# Fitting a nanobody to a RelE/ParE family toxin

How can a binder cover greasy side chains on a protein's strands while accommodating the charged groups around them? This site on a type II toxin-antitoxin system RelE/ParE family toxin poses that problem to a nanobody. Every structure and binding effect described here is computed, not measured.

Target sequence: MSPEHGARRSQVVMVEPALTQLAKFTASETHRLDRAIVAISVNPKIGTSVPDTLLRDYTDDVDGVRVIYYVTALGTITIVAYVEA

Starting nanobody: QVQLVESGGSLVQPGGSLRLSCAASGRTSSIIVVGWFRQAPGKEREFVAAITWIDGRTNYADSAKGRFTLSRDNTKNTVYLQMNSLKPDDTAVYYCAALSVDLIRRGRRGYGYWGQGTQVTVSS

Computed backbone of the complex, before any changes:
């Protein structure tokens, strides 16, 4: 394996209902969400699997952010379906 | 806020096929995932298949792979479970279930809306 894997990130795509939720966010909420999105993009498996679904649930209690997302089989694209801040 | 009604369950012979429907109503725009579960007498309810509402991606339990196909009608709020090569072991009440935005907002981490079920019986 190449030792230089550290720069690669999963591409993040926002879909409904997350798009509509994001449009209602304040600047503060958006900033906290951005930190969560970066964390997910660097490590797409960070969220807890939702049983019997393809979804993952990432919750950051410090920032008060929750993201429901799922990742393609190769991990190159992450689809964000729900956000809360 | 979401109501689910299953239909299509019947008596079929081994090797036969059957298509189940799950019609969603209410706040259907809030649905994230629809799944099918089944429960045979004396057994625990088990996962069969699920479809992610946004992009139609599916996932299947091992018992369903290769025999069952889950699909969604893009013009309706209806999900179909096509069951082929049916065996007596597939005999169960089949339930449709949904995970929606309101359930997630309330802190749920799984399916929270359930239909009443439809009986599938595979017998000669």
């Amino acid at each position: 394996m190449s030792p230089e894997h550290g720069a690669r990130r999963s591409q993040v795509v926002m879909v409904e209902p997350a798009l509509t939720q994001l449009a209602k966010f304040t600047a503060s909420e958006t900033h906290r969400l951005d930190r969560a999105i970066v964390a997910i993009s660097v490590n797409p498996k960070i969220g807890t699997s939702v049983p019997d679904t393809l979804l993952r649930d990432y919750t950051d209690d410090v920032d008060g952010v929750r993201v429901i997302y799922y990742v393609t089989a190769l991990g190159t694209i992450t689809i964000v379906a729900y956000v809360e801040a | 806020q979401v109501q689910l009604v299953e239909s299509g369950g019947s008596l079929v012979q081994p090797g036969g096929s059957l298509r189940l429907s799950c019609a969603a109503s209410g706040r259907t725009s809030s649905i994230i995932v629809v799944g099918w579960f089944r429960q045979a007498p004396g057994k625990e309810r088990e996962f069969v298949a699920a479809i992610t509402w946004i992009d139609g991606r599916t996932n299947y339990a091992d018992s369903a792979k290769g025999r069952f196909t889950l699909s969604r009608d893009n013009t309706k709020n209806t999900v179909y479970l096509q069951m082929n090569s049916l065996k007596p072991d597939d005999t169960a009440v089949y339930y449709c279930a949904a995970l929606s935005v309101d359930l997630i907002r309330r802190g749920r981490r799984g399916y929270g809306y359930w239909g009443q079920g439809t009986q599938v019986t595979v017998s000669s």

Numbering runs sequentially along each chain, without an antibody scheme. Each mutant is made from, and compared with, the reference: the best design so far.

## Asparagine in place of Arg105

Arg105, in the binder's CDR3 loop, grazes target Gln21, Arg66, Tyr82 and Glu84. What does asparagine do here?

It is predicted to weaken binding greatly. No reliable binding arrangement emerges, so arginine's reach or charge may matter more than its faint contacts suggest.

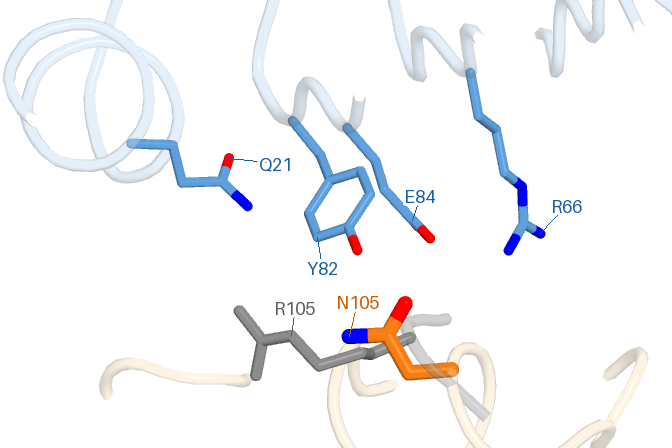
Asparagine (orange) in place of Arg105 (gray), overlaid on the earlier pose, with target Gln21, Arg66, Tyr82 and Glu84 (blue). Dashes in these pictures mark polar contacts in a single prediction; the discussion ignores those that don't recur across predictions.

## Valine in place of Ile54

Ile54, in CDR2, rests against target Val15. How does the smaller valine fare?

This mutant is predicted to strengthen binding and becomes the reference. Val54 meets target Glu16, while binder Ile32 and Arg105 settle against target Pro17 and Tyr82, respectively. Trimming one carbon may help neighbouring loops seat.

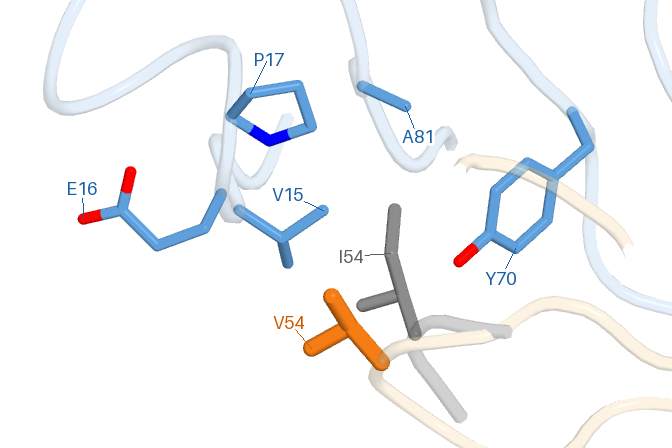
Valine in place of Ile54, with target Val15, Glu16 and Pro17.

## Valine in place of Thr52

CDR2's Thr52 lies against target Tyr70. What happens with similarly shaped valine?

Binding is predicted to weaken sharply. Valine still meets Tyr70, but binder Asp55 loses its packing there, as does binder Arg105 at target Tyr82. Threonine's combination of shape and polarity may matter.

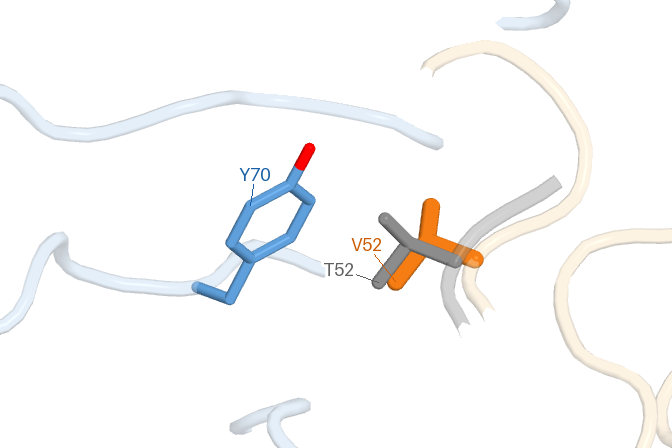
Valine in place of Thr52, with target Tyr70.

## Valine in place of Trp53, threonine in place of Arg105

CDR2's Trp53 has no lasting target contact, while binder Arg105 touches target Tyr82. What follows when both shrink?

The pair is predicted to weaken binding greatly. Val53 remains unengaged, Thr105 only brushes Tyr82, and binder Ile32 leaves target Pro17, despite gains elsewhere. Losing arginine may again be costly, though neither replacement is isolated.

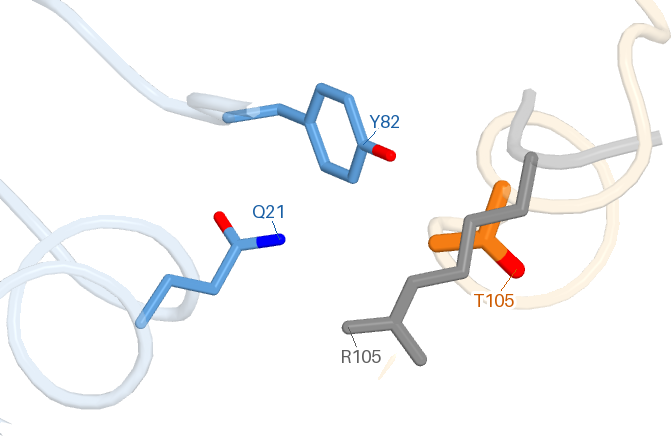
Threonine in place of Arg105, with target Gln21 and Tyr82.

## Phenylalanine in place of Ile32, asparagine in place of Tyr111

CDR1's Ile32 touches target Pro17 and Leu55. CDR3's Tyr111 lies against target Asp52 and Thr53, hydrogen-bonding to Asp52's backbone. What if the first gains a ring and the second loses one?

Much weaker binding is predicted, with no dependable pose. Crowding at 32, lost anchoring at 111, or both could be responsible.

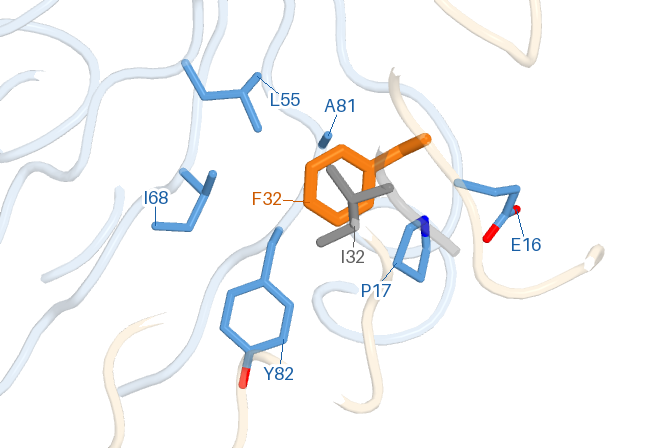
Phenylalanine in place of Ile32, with target Pro17, Leu55 and Tyr82.

## Arginine in place of Ile104

CDR3's Ile104 contacts target Ile68 and Tyr82, and its backbone hydrogen-bonds to target Arg66. How does arginine compare?

It is predicted to weaken binding severely, leaving the pose uncertain. A positive charge probably suits neither the hydrophobic patch nor nearby Arg66.

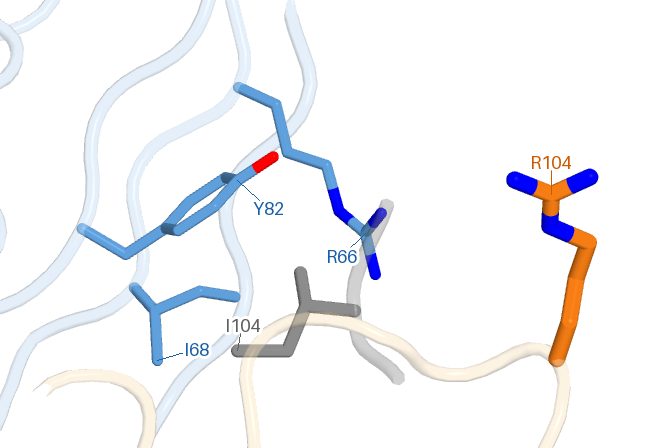
Arginine in place of Ile104, overlaid on the earlier pose, with target Arg66, Ile68 and Tyr82.

## Asparagine in place of Leu99

CDR3's Leu99 skims target Val50 and Leu55. What does a polar amide do here?

The prediction is much weaker binding. Asn99 makes no steady target contact, and binder Arg105 loses its packing against target Tyr82. Leucine may support the loop's shape.

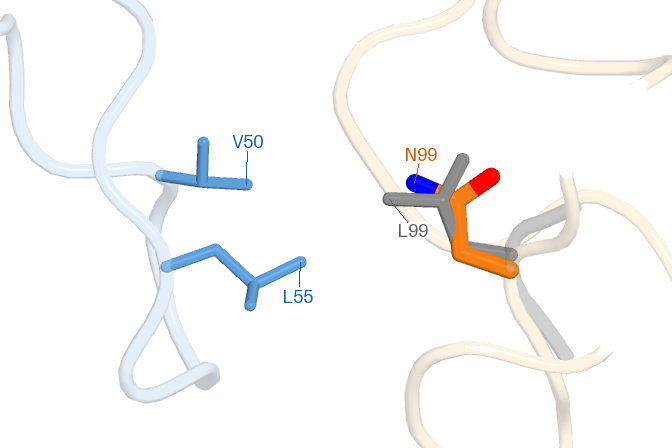
Asparagine in place of Leu99, with target Val50 and Leu55.

## Tyrosine in place of Ile32, asparagine in place of Tyr111

Binder Ile32 meets target Pro17 and Leu55, and binder Tyr111 holds target Asp52 and Thr53. How does this pairing fare?

It is predicted to weaken binding greatly, and no trustworthy pose results. The asparagine shared with the phenylalanine mutant is a suspect, but so is bulk at 32.

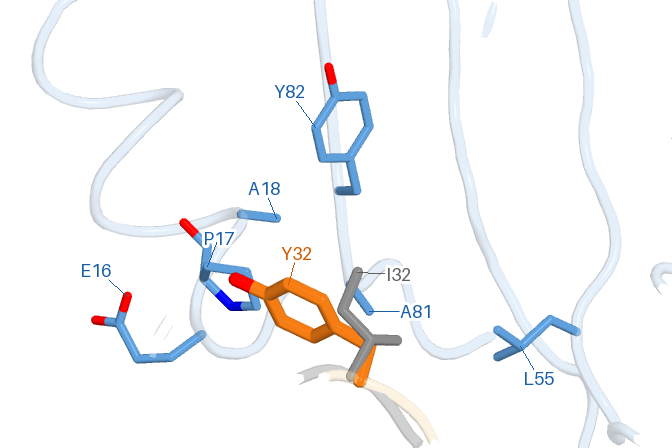
Tyrosine in place of Ile32, overlaid on the earlier pose, with target Pro17, Leu55 and Tyr82.

## Methionine in place of Arg57, valine in place of Ile104

CDR2's Arg57 now leans on target Tyr70, while binder Ile104 engages target Arg66, Ile68 and Tyr82. What do these replacements bring?

Together they are predicted to strengthen binding, and both enter the reference. Met57 spans target Leu54, Tyr70 and Thr72, and Val104 keeps isoleucine's contacts, though binder Arg105 loses its Tyr82 packing. Methionine's wider nonpolar coverage may help, but the credit cannot be divided.

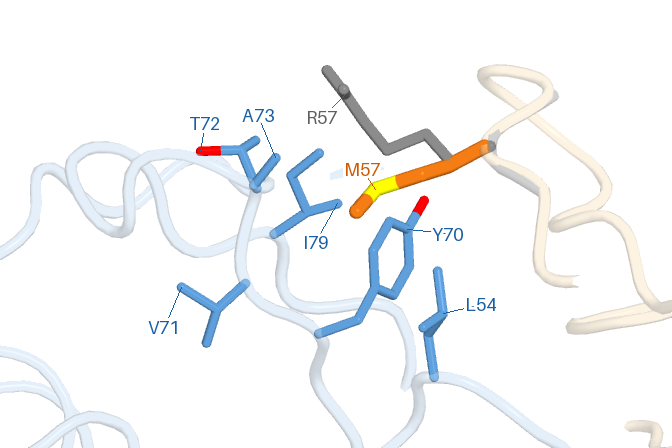
Methionine in place of Arg57, with target Leu54, Tyr70 and Thr72.

## Alanine in place of Ser29

CDR1's Ser29 just brushes target Pro17. What does removing its hydroxyl do?

Predicted binding is essentially unchanged, and the reference stays. Alanine makes the same glancing contact, suggesting that the hydroxyl contributes little.

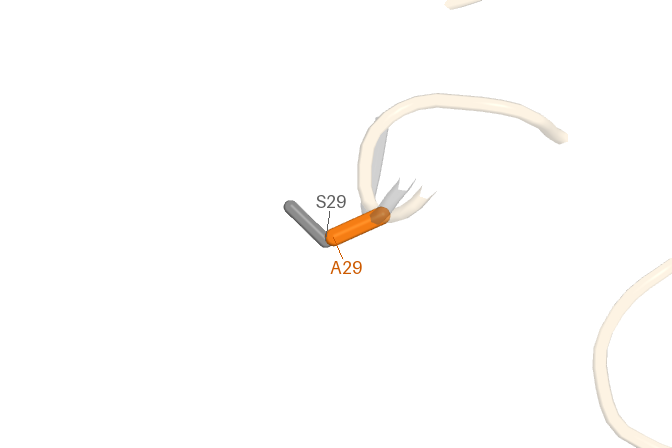
Alanine in place of Ser29, with no target residue near enough to draw.

## Tryptophan in place of Ile32

Binder Ile32 now touches target Pro17, Leu55 and Tyr82. What does a large indole ring do?

It is predicted to weaken binding greatly. Trp32 keeps Pro17 and Tyr82 and reaches target Ile68 and Ala81, but loses Leu55. Extra contacts apparently cannot substitute for isoleucine's fit.

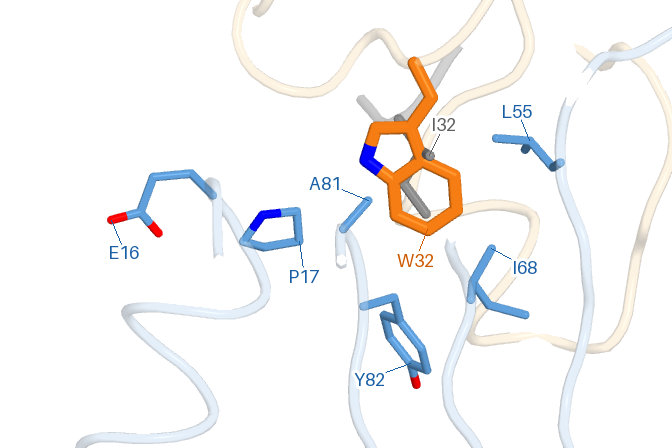
Tryptophan in place of Ile32, with target Pro17, Leu55, Ile68, Ala81 and Tyr82.

## Arginine in place of Ser29, serine in place of Thr52

Binder Ser29 grazes target Pro17, and binder Thr52 meets target Tyr70. What if one grows and the other shrinks?

Predicted binding weakens sharply. Arg29 finds no steady partner, and binder Ile32 loses Pro17, although Ser52 touches target Leu54 and hydrogen-bonds to Tyr70. These contacts do not reveal which replacement is responsible.

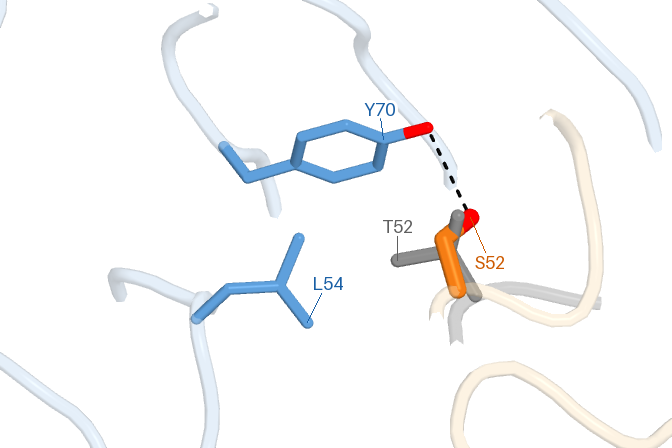
Serine in place of Thr52, with target Leu54 and Tyr70.

## Alanine in place of Met57, glutamate in place of Leu99

Binder Met57 covers target Leu54, Tyr70 and Thr72, while binder Leu99 skims target Leu55. How do alanine and glutamate compare?

They are predicted to weaken binding greatly. Ala57 scarcely reaches Leu54 and Tyr70, and Glu99 has no lasting target contact. Lost hydrophobic surface at either position could explain this.

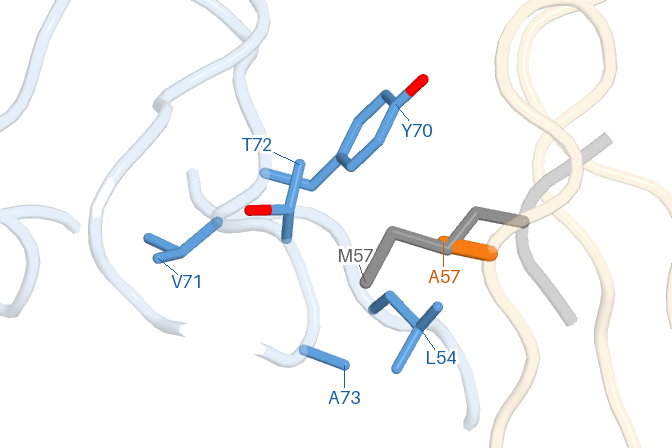
Alanine in place of Met57, with target Leu54, Tyr70 and Thr72.

## Serine in place of Tyr111

Binder Tyr111 rests on target Asp52 and Thr53 and bonds to Asp52's backbone. What happens with serine, which also carries a hydroxyl?

Binding is predicted to weaken severely, without a reliable pose. Serine probably falls short of that backbone, and it offers no ring for packing.

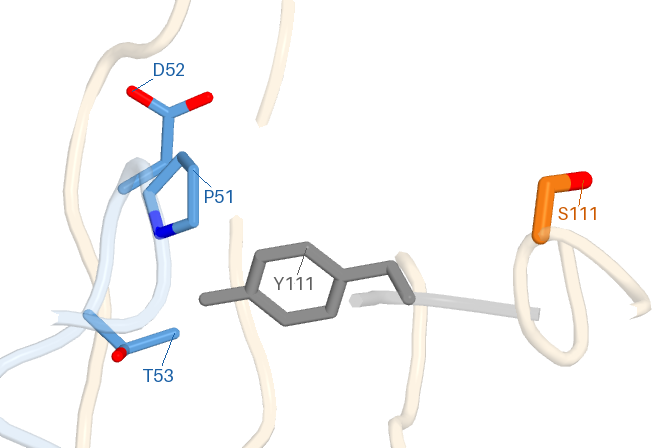
Serine in place of Tyr111, overlaid on the earlier pose, with target Pro51, Asp52 and Thr53.

## Glutamine in place of Val33, serine in place of Arg109

CDR1's Val33 touches target Thr53 and Leu55. CDR3's Arg109 forms a salt bridge with target Asp57, near the like-charged target Arg66. What do two neutral, polar residues do?

This mutant is predicted to weaken binding greatly. Gln33 keeps Thr53 and hydrogen-bonds to target Leu54's backbone but loses Leu55, while Ser109 touches target Val50. Losing the salt bridge or valine's packing may outweigh the gains.

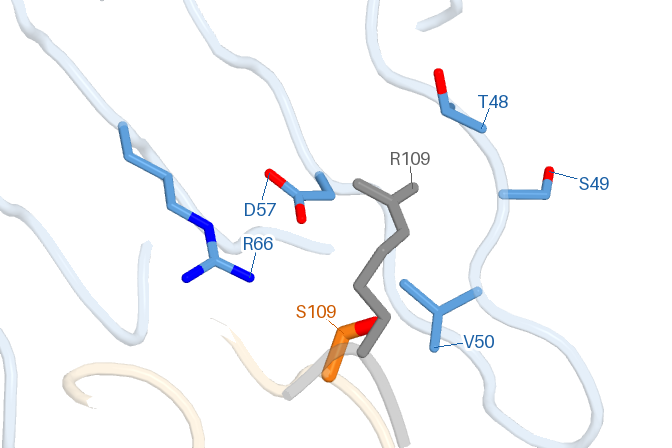
Serine in place of Arg109, with target Val50, Asp57 and Arg66.

## Isoleucine in place of Val101

CDR3's Val101 sits against target Pro17 and Tyr82. What does one more carbon do?

It is predicted to weaken binding. Ile101 keeps both partners and adds target Gln21, so the contacts offer no clear explanation. Space may be tight.

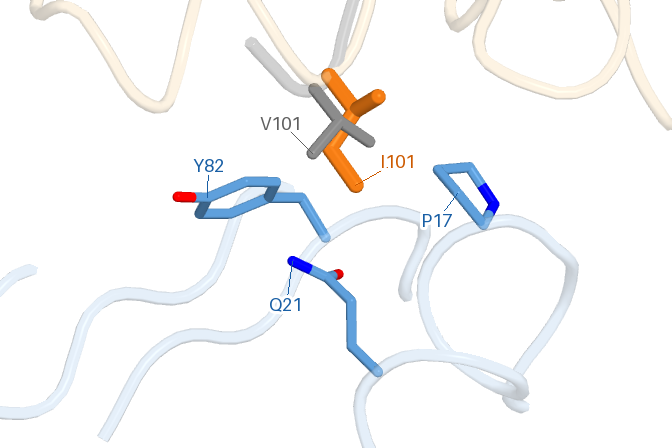
Isoleucine in place of Val101, with target Pro17, Gln21 and Tyr82.

## Tryptophan in place of Tyr111

Binder Tyr111 combines packing against target Asp52 and Thr53 with a hydrogen bond. How does another aromatic residue fare?

Tryptophan is predicted to weaken binding sharply. It retains only Thr53, suggesting that engaging Asp52 depends on tyrosine's ring and precisely placed hydroxyl together.

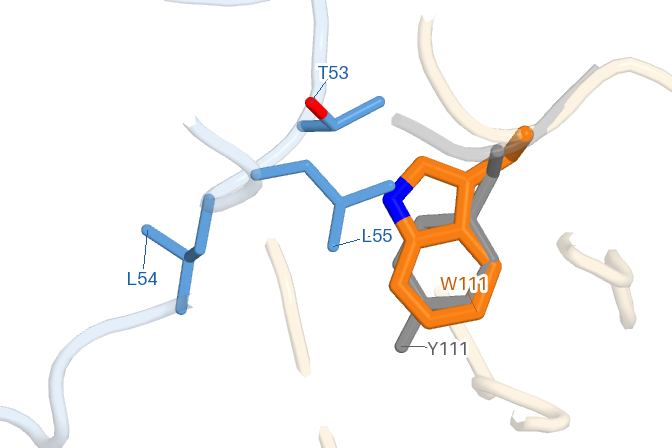
Tryptophan in place of Tyr111, with the old binder overlaid on the new pose beside target Thr53, Leu54 and Leu55.

## Tryptophan in place of Asp55

CDR2's Asp55 touches and hydrogen-bonds to target Tyr70. What if an indole replaces its carboxylate?

The replacement is predicted to strengthen binding and joins the reference. Trp55 bonds to Tyr70 through its own backbone and covers target Tyr70, Ile77 and Ile79, while binder Thr52 gains a hydrogen bond to Tyr70. Burying the two isoleucines is a likely benefit.

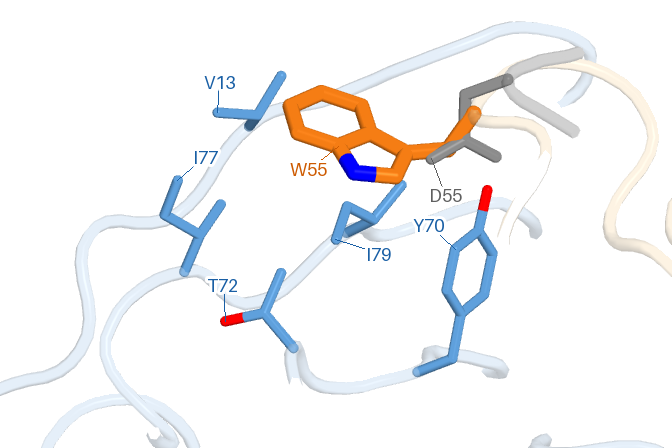
Tryptophan in place of Asp55, with target Tyr70, Ile77 and Ile79.

## Leucine in place of Met57

Binder Met57 now spans target Leu54, Tyr70, Val71 and Thr72. How does branched leucine compare?

Predicted binding holds about level, so the reference keeps methionine. Leu57 retains Tyr70 and Thr72, binder Thr52 loses its hydrogen bond, and binder Trp55 gains target Val13. These shifts may offset one another.

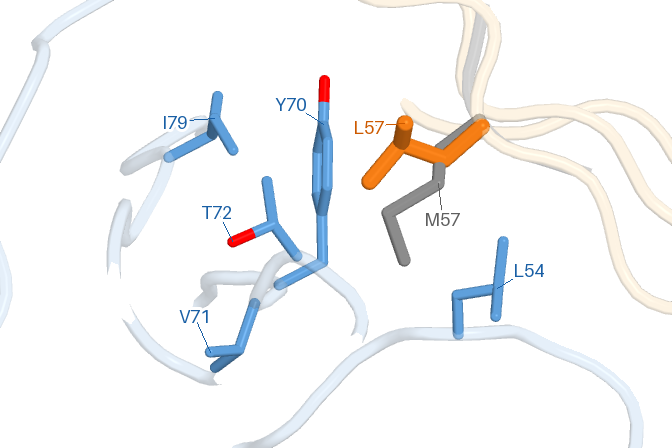
Leucine in place of Met57, with target Leu54, Tyr70, Val71 and Thr72.

## What this target wants from a binder

The best design carries valine in place of Ile54, tryptophan in place of Asp55, methionine in place of Arg57 and valine in place of Ile104. It is predicted to bind far more strongly than the start, with a confidently modelled interface.

Final sequence: QVQLVESGGSLVQPGGSLRLSCAASGRTSSIIVVGWFRQAPGKEREFVAAITWVWGMTNYADSAKGRFTLSRDNTKNTVYLQMNSLKPDDTAVYYCAALSVDLVRRGRRGYGYWGQGTQVTVSS

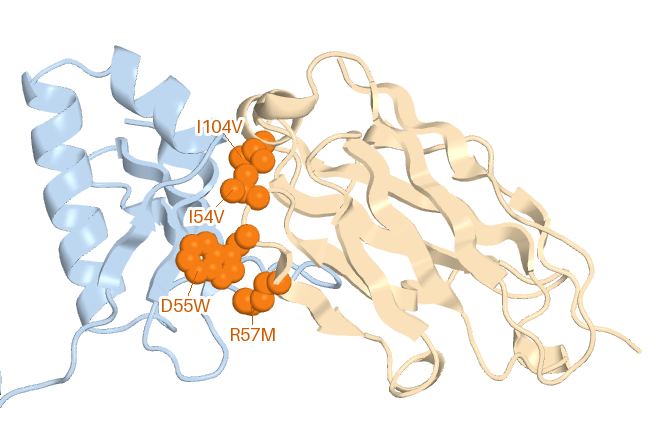
The final complex, with the target pale blue, the binder pale orange and the replaced side chains as orange spheres.

The predictions favor hydrophobic coverage around target Tyr70: tryptophan at binder position 55 and methionine or leucine at 57, supported by Thr52 and a compact Val54. Across target Pro17, Leu55, Ile68 and Tyr82, they favor the binder's modest, branched Ile32, Val33, Val101 and Val104, the last bonding to target Arg66 through its backbone. Binder Tyr111 appears to anchor the target loop at Asp52.

On the binder, the predictions discourage extra bulk at 32 and 101, positive charge at 104, polar residues at 99, and replacing Tyr111 or Arg105. Keeping Val33 and Arg109 also looks prudent, although they were only replaced together.